Mutating a minibinder against a PemK/MazF family toxin

A tryptophan on a helix, with a lysine right beside it, is the most distinctive residue of this site. The target is a type II toxin-antitoxin system PemK/MazF family toxin from Coriobacteriia, and the binder is a 93-residue minibinder. All structures and binding effects here are computed estimates, which only experiments could confirm.

Target: MTSSTPRLEQWEVWIAYVRFADNPNKGKARPVLVYNEDGDAYLCFKITSKIGDTPFKSIVLDDWKSLGLAKRSRLQLEPQYKIAKSEFGTRIGKASSELASRIEAEFRKLNGSTPS

Starting binder: MKEVIIKVYYTDEDGEKQERSITVDINDLTEDKLDFYLQVVLAMGGGDYASGNVTLEISRGNKKFTLSAPSDKILEALDKLDLSKILELLKSN

Backbone model:
Amino acid sequence: MTSSTPRLEQWEVWIAYVRFADNPNKGKARPVLVYNEDGDAYLCFKITSKIGDTPFKSIVLDDWKSLGLAKRSRLQLEPQYKIAKSEFGTRIGKASSELASRIEAEFRKLNGSTPS
Amino acid sequence: MKEVIIKVYYTDEDGEKQERSITVDINDLTEDKLDFYLQVVLAMGGGDYASGNVTLEISRGNKKFTLSAPSDKILEALDKLDLSKILELLKSN
């Protein structure tokens, strides 16, 4: 196969290395949803299956199988994660236009009610 | 043979047995990249929050390495692997 840098499109679900906010020298491979390109990186939303994560500011992903996930999961709308192109591992799915519209609407609500 | 296949066998939330994999070129593998791809493939199968047993398999041609553990122990088991020895096995003739 060829060059290591993957080509990513908005709304794709990838497994990527997500660094911890309180210890950015460490991280964990996990699913993310690609939102916007930012130079040599992408801004992404983290996907988690843990019930004890922060439930506010999240969207339940009822169609987890169609997204390529192994388990029912939630999309965390904040924070966004800036992930270098080299830290993406593999594509596992893509959000439908219907789900993408829901995410945009909910994300806009957060930005409108929580300035800066 | 240049292809290294890294697979995860797992049980999804509906109880169905599943298999996911990636293929990488042996000439692109370092220890750090092998560690990265093992974590990526484990995450495709739900990672340490999947249910039941998880099996990771690394193969190249007739060379194979397998690691099986319950999902809540698989990351600990992965951390104990000697990746330099596994990579040496994969690169040997």

At the start, an acidic binder loop lay against target Trp64 and Lys65, the binder's first helix covered target Ile15, Ala29, Gly89, Thr90 and Ile92, and the following loop reached target Lys28 and Lys71. Mutations always refer to the binder, and each variant was compared with its parent, the best design up to then.

The first variant combined G45I and Y49T. Helix residue Gly45 grazed target Ala70, and the backbone of loop residue Tyr49 hydrogen-bonded to target Lys71. The modelled interface deteriorated. Thr49 rested against Lys71 without that bond, Ile45 added nothing, and binder Tyr10 and Glu13 lost packing, suggesting a shifted pose.

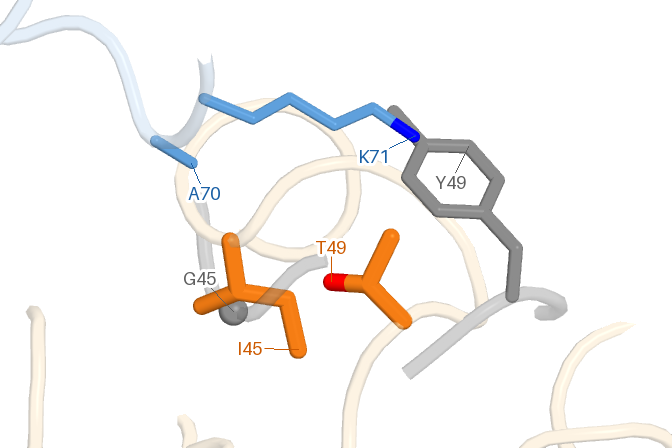
G45I and Y49T near target Ala70 and Lys71, with the old binder overlaid on the new pose (old side chains gray, new orange, target blue). Each close-up shows one of several predicted models, with close polar atoms joined by dashes; the text follows the consensus of the predictions, so the two can differ.

A43L came with Y49G. Helix residue Ala43 sat against target Ile15 and Ala29, while Tyr49 held its backbone bond. The predicted effect was strongly negative, and the binder could not be placed reliably. Leucine may have crowded a tight spot, or glycine loosened the loop.

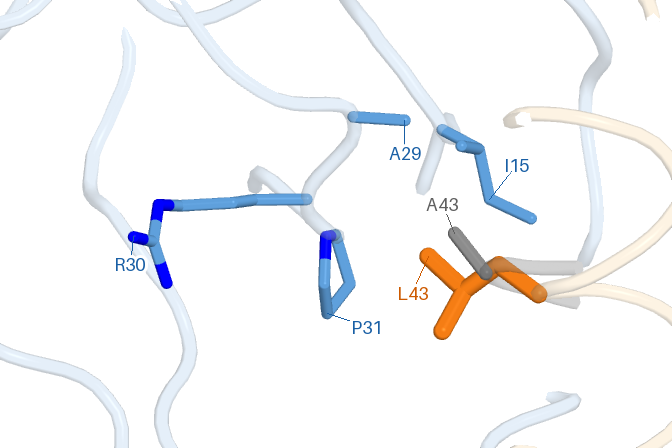
A43L beside target Ile15, Ala29 and Pro31.

V40A and D48N changed a helix valine lying on target Ile15, Gly89 and Thr90, and a loop aspartate salt-bridged to target Lys28. By the model, this variant was far less likely to bind. No dependable pose emerged, plausibly because nonpolar surface and a charge were removed together.

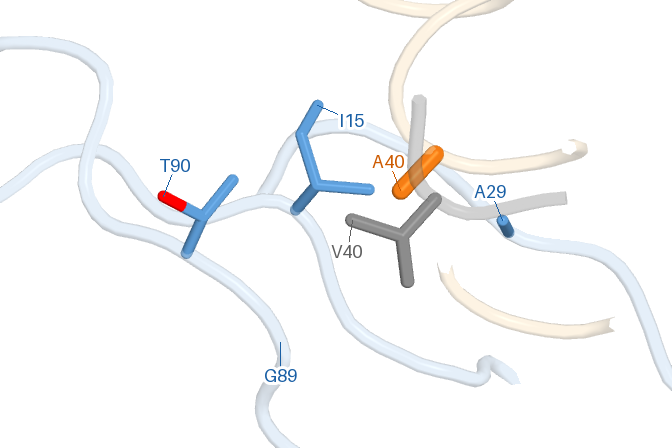
V40A with target Ile15, Gly89 and Thr90.

V40Q and M44Y replaced the same valine and the methionine one turn along, which covered target Thr90 and Ile92. The pair was predicted to destabilize the complex greatly, leaving its arrangement uncertain. A polar amide and a rigid ring probably suited this aliphatic patch poorly.

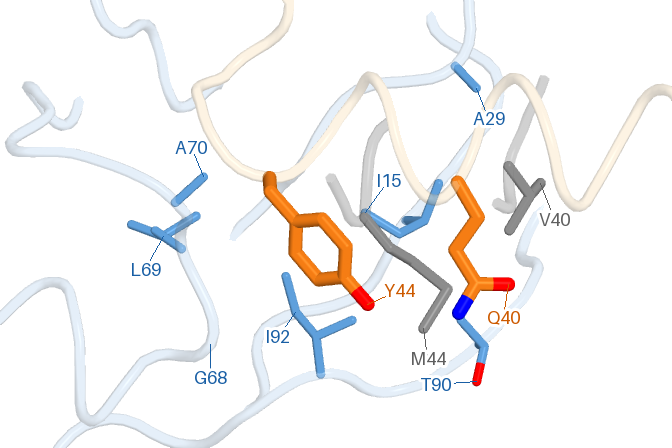
V40Q and M44Y near target Ile15, Thr90 and Ile92.

A43T and Y49F revisited the alanine on target Ile15 and Ala29 and the tyrosine bonded to target Lys71. The modelled interface deteriorated sharply. Thr43 kept both partners and added target Arg30, but Phe49 had no lasting contact. The lost bond may have mattered, as may threonine's poor fit to helices.

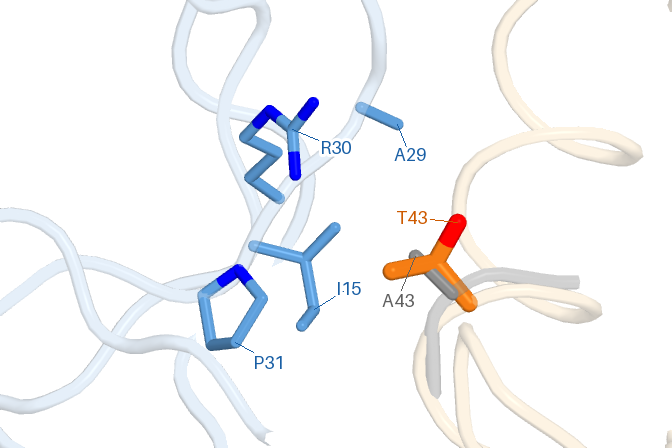
A43T beside target Ile15, Ala29 and Arg30.

D12T and D14W altered the acidic stretch, where Asp12 brushed target Lys65 and Ala70, and Asp14 lay on target Trp64 and salt-bridged Lys65. The predicted effect was heavily negative. Neither replacement held the target, and binder Glu13 and Arg20 lost hydrogen bonds, as though the loop needed its charge to stay seated.

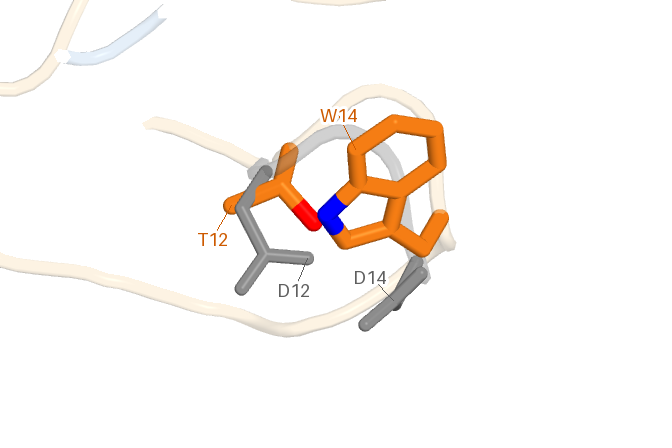
D12T and D14W, with the old binder overlaid on the new pose.

D14E lengthened that aspartate, while F36L replaced a helix phenylalanine resting on target Glu87 and Gly89. Binding became much less likely in the model. Glu14 kept the salt bridge but lost its packing, binder Glu13 left Trp64, and Leu36 only skimmed the surface. Charge alone apparently could not make up for a looser fit.

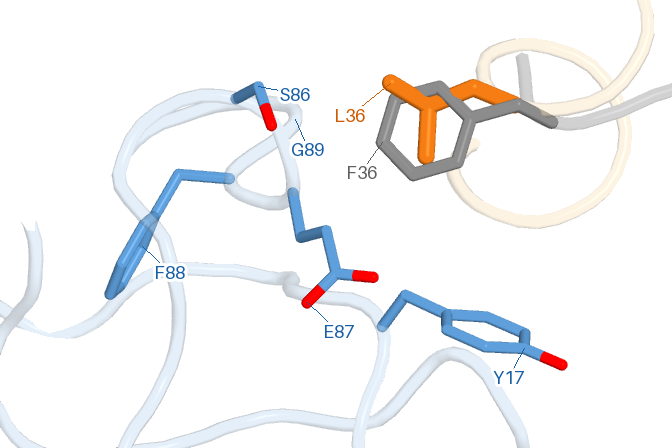
F36L near target Glu87, Phe88 and Gly89.

R20K was paired with Y49D. Strand residue Arg20 hydrogen-bonded to the backbone of target Gly68, and Tyr49 to target Lys71. The modelled interface improved, making this the new parent. Both bonds survived, and Asp49 added one to target Ser49, although Asp14 packed less against Lys65. A short polar residue may suit this lysine-rich edge, but either mutation could be responsible.

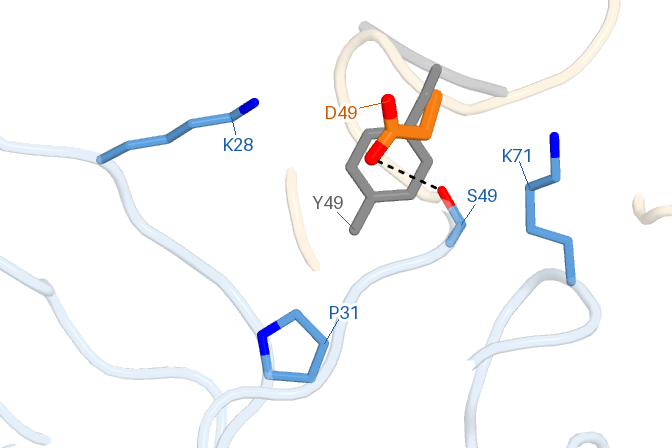
Y49D with target Lys28, Ser49 and Lys71.

D14L and F36H followed, at the aspartate touching target Trp64 and Lys65 and the ring on target Glu87 and Gly89. They were predicted to destabilize the complex severely. Leu14 still met Trp64 but could not form the salt bridge, and the smaller, more polar His36 made only glancing contact. Both losses probably counted.

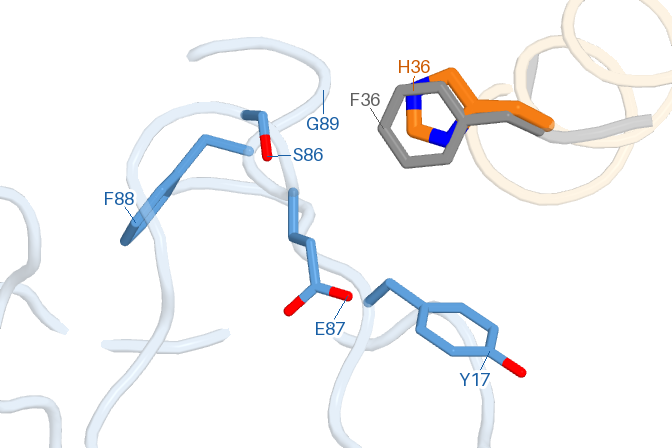
F36H near target Glu87, Phe88 and Gly89.

E16V and Q39F changed a strand glutamate salt-bridged to target Lys65 and a helix glutamine just reaching target Ala29. The predicted effect was negative. Val16 lost touch with the target and Phe39 came no closer. Binder Glu13 gained packing on target Arg72, seemingly too little to repay the lost bridge.

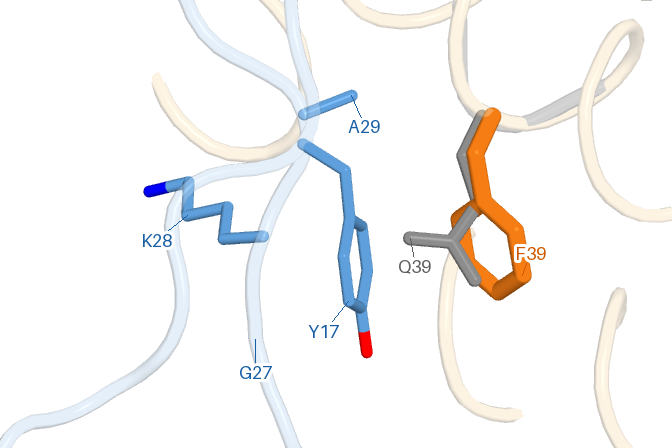
Q39F near target Tyr17 and Ala29.

F36S and V40I altered adjacent helix turns, which covered target Glu87, Gly89, Ile15 and Thr90. The model made binding far less likely and offered no trustworthy pose. Losing the ring is a reasonable suspect, though isoleucine's extra bulk cannot be excluded.

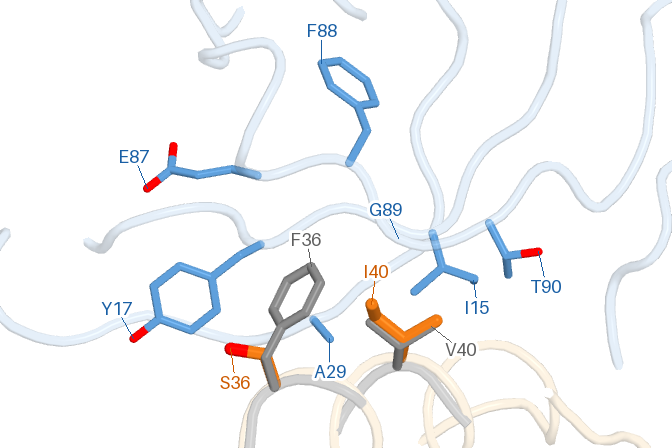
F36S and V40I near target Ile15, Glu87 and Gly89, with the variant overlaid on the parent's pose.

F36W and D49S changed the ring on target Glu87 and Gly89 and the aspartate bonded to target Ser49 and Lys71. This pair was predicted to stabilize the complex and was carried forward. Trp36 stayed on Gly89 and reached target Ala16, Tyr17 and Ala29, while binder Ser49 kept only the backbone bond to Lys71. The indole's broader coverage is the likeliest explanation, though it was never tested alone.

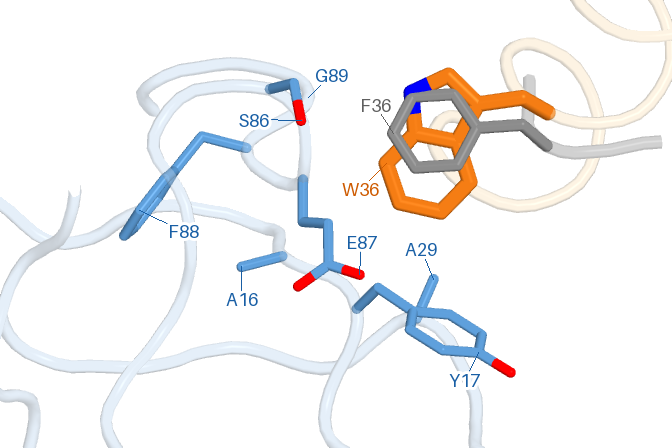
F36W among target Ala16, Tyr17, Ala29 and Gly89.

E13D came with S51N. Glu13 touched target Trp64, Lys71 and Arg72 and hydrogen-bonded to the backbones of target Ala70 and Arg72; loop residue Ser51 had no regular partner. The predicted effect was positive, and the variant became the parent. Asp13 kept everything and added a salt bridge to Lys71, which Asn51 grazed. Binder Asp14 gained a bridge to Arg72, and binder Asp12 and Ser49 gained packing, although Trp36 left target Ala16. The shorter acid may have drawn the loop closer.

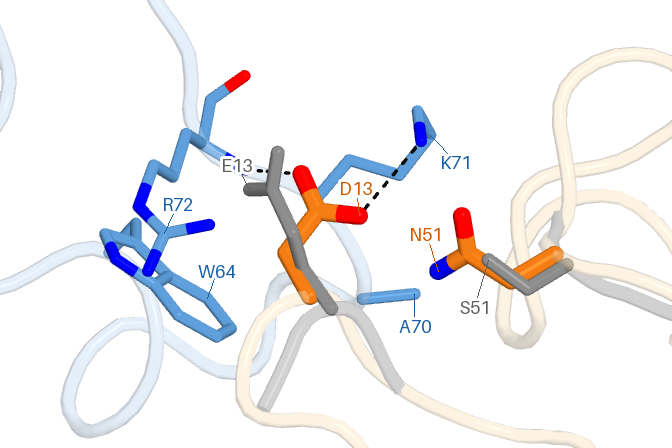
E13D with target Trp64, Ala70, Lys71 and Arg72.

D12T was then combined with S49T. By now Asp12 lay on target Trp64 and Ala70 and salt-bridged Lys65, while binder Ser49 touched and bonded to target Lys71. The modelled interface deteriorated badly. Thr12 retained only Trp64, and Asp14 lost its Arg72 bridge. Thr49 traded its Lys71 packing for a bond to target Ser49. The missing charge was probably the larger cost.

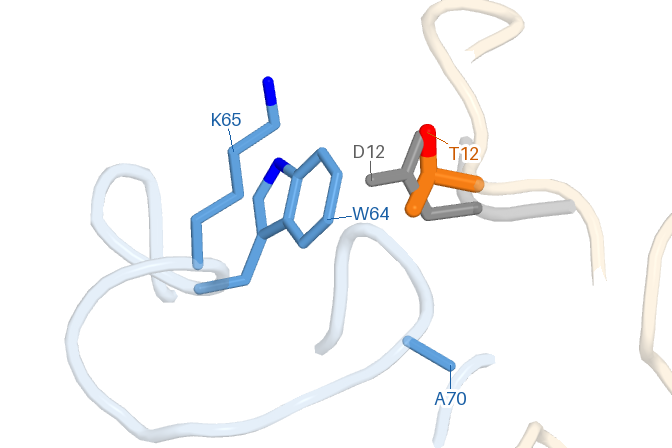
D12T near target Trp64, Lys65 and Ala70.

D14Y and K20E replaced the aspartate bridging target Lys65 and Arg72 and the lysine bonded to target Gly68. The predicted effect was severely negative, with no well-defined pose. Tyrosine cannot make those bridges, and glutamate cannot donate a hydrogen bond to a backbone carbonyl, so both may have hurt.

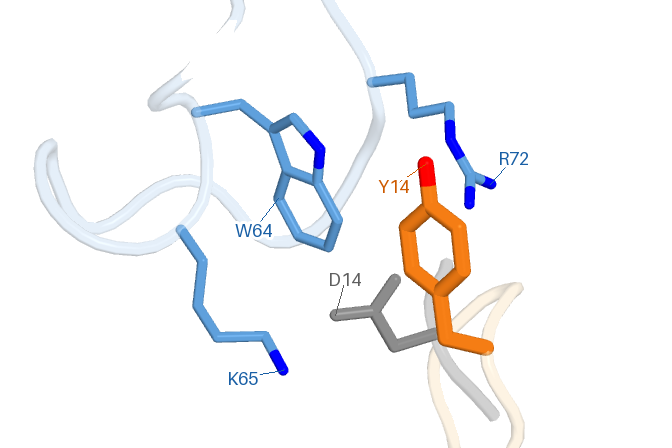
D14Y near target Trp64, Lys65 and Arg72, with the variant overlaid on the parent's pose.

G46N and D48E changed a loop glycine brushing target Ala70 and the aspartate paired with target Lys28. By the model, binding was less likely. Asn46 made no stable contact, while Glu48 switched to target Arg30 and also engaged target Thr48, Ser49 and Lys50. These extra contacts do not explain the decline; the loop may have needed glycine's flexibility.

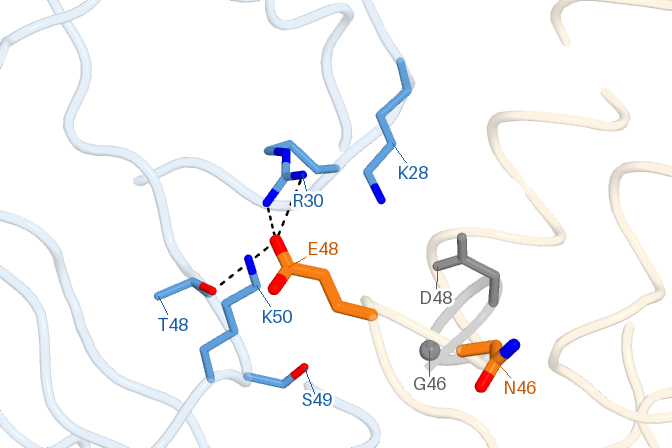
G46N and D48E near target Lys28, Arg30 and Lys50, with the old binder overlaid on the new pose.

Y10F and G45A involved a strand tyrosine resting on target Ala70 and the glycine grazing it. The modelled interface was essentially unchanged, so the parent stayed. Both contacts persisted, suggesting the hydroxyl was dispensable, though binder Asp48 lost its bridge to target Lys28.

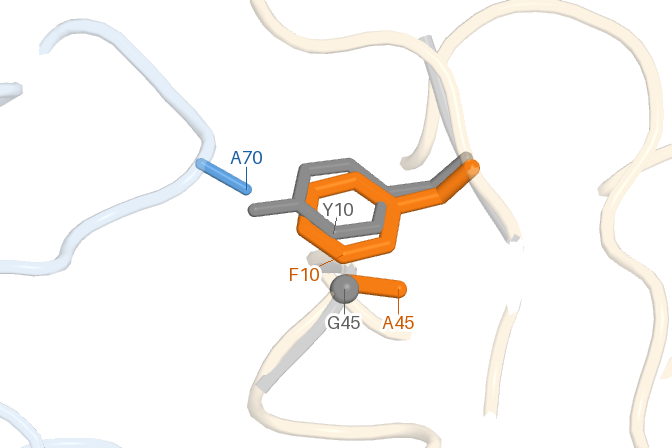
Y10F and G45A beside target Ala70.

D13F and D28T replaced the aspartate nestled among target Trp64, Ala70, Lys71 and Arg72, and a loop aspartate with no steady partner. They were predicted to destabilize the complex greatly. Phe13 kept the packing and the Ala70 bond but lost the Lys71 bridge and Arg72 hydrogen bond, and neighbouring contacts fell away. Thr28 remained unengaged, so the missing carboxylate at 13 was the likely cause.

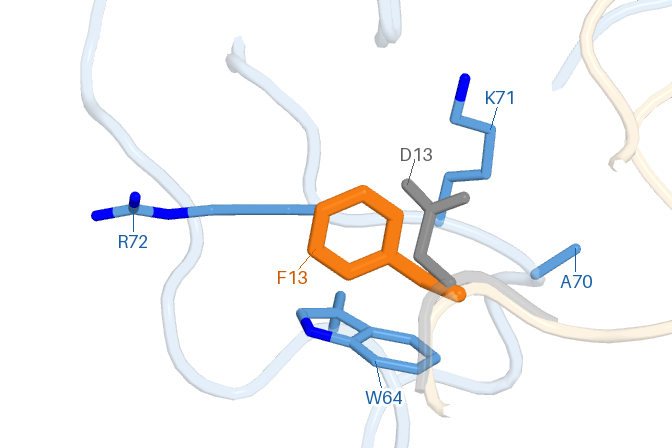
D13F with target Trp64, Lys71 and Arg72.

E16W and W36Y changed the glutamate bridging target Lys65 and the indole on target Tyr17, Ala29 and Gly89. Binding was much less likely, by the model, and the pose became unreliable. Losing the charge, shrinking the ring, or both could account for it.

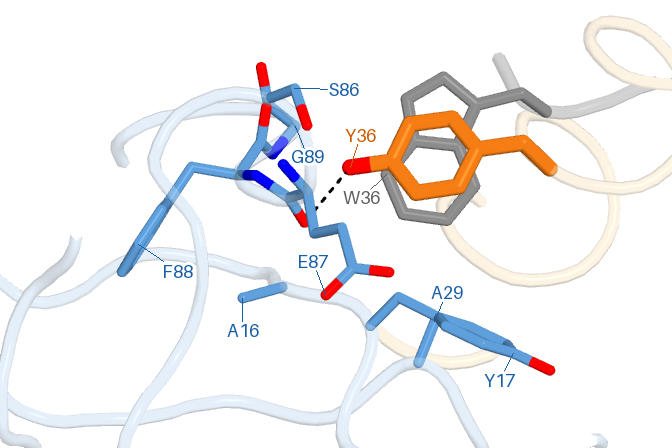
W36Y near target Tyr17, Ala29 and Gly89.

The best design overall was therefore the E13D and S51N variant, which also carried R20K, F36W and Y49S relative to the start. Its modelled interface was greatly improved and confidently predicted.

Final binder: MKEVIIKVYYTDDDGEKQEKSITVDINDLTEDKLDWYLQVVLAMGGGDSANGNVTLEISRGNKKFTLSAPSDKILEALDKLDLSKILELLKSN

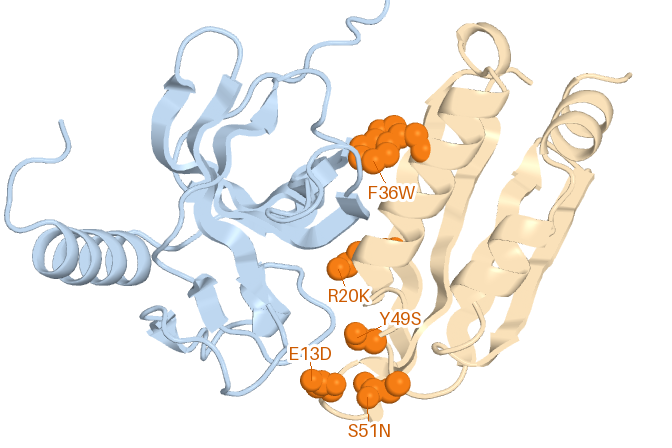
The final complex, with the target pale blue, the binder pale orange and mutated side chains as orange spheres.

Mutations always came in pairs, so single-position preferences remain inferences. The predictions favored aspartates at binder 12, 13 and 14 and glutamate at 16, wrapping target Trp64 and pairing with Lys65, Lys71 and Arg72. On the helix they favored tryptophan at 36 over target Tyr17, Ala29 and Gly89, with nonpolar Val40, Ala43 and Met44 fitted around target Ile15, Thr90 and Ile92. At the edges they favored a hydrogen-bond donor at 20 for target Gly68, aspartate at 48, and serine or aspartate at 49 with its backbone bonded to target Lys71. The changes to avoid, by these predictions, were neutralizing the acidic stretch, lengthening Asp14, shrinking residue 36, and resizing the side chains at 40, 43 and 44.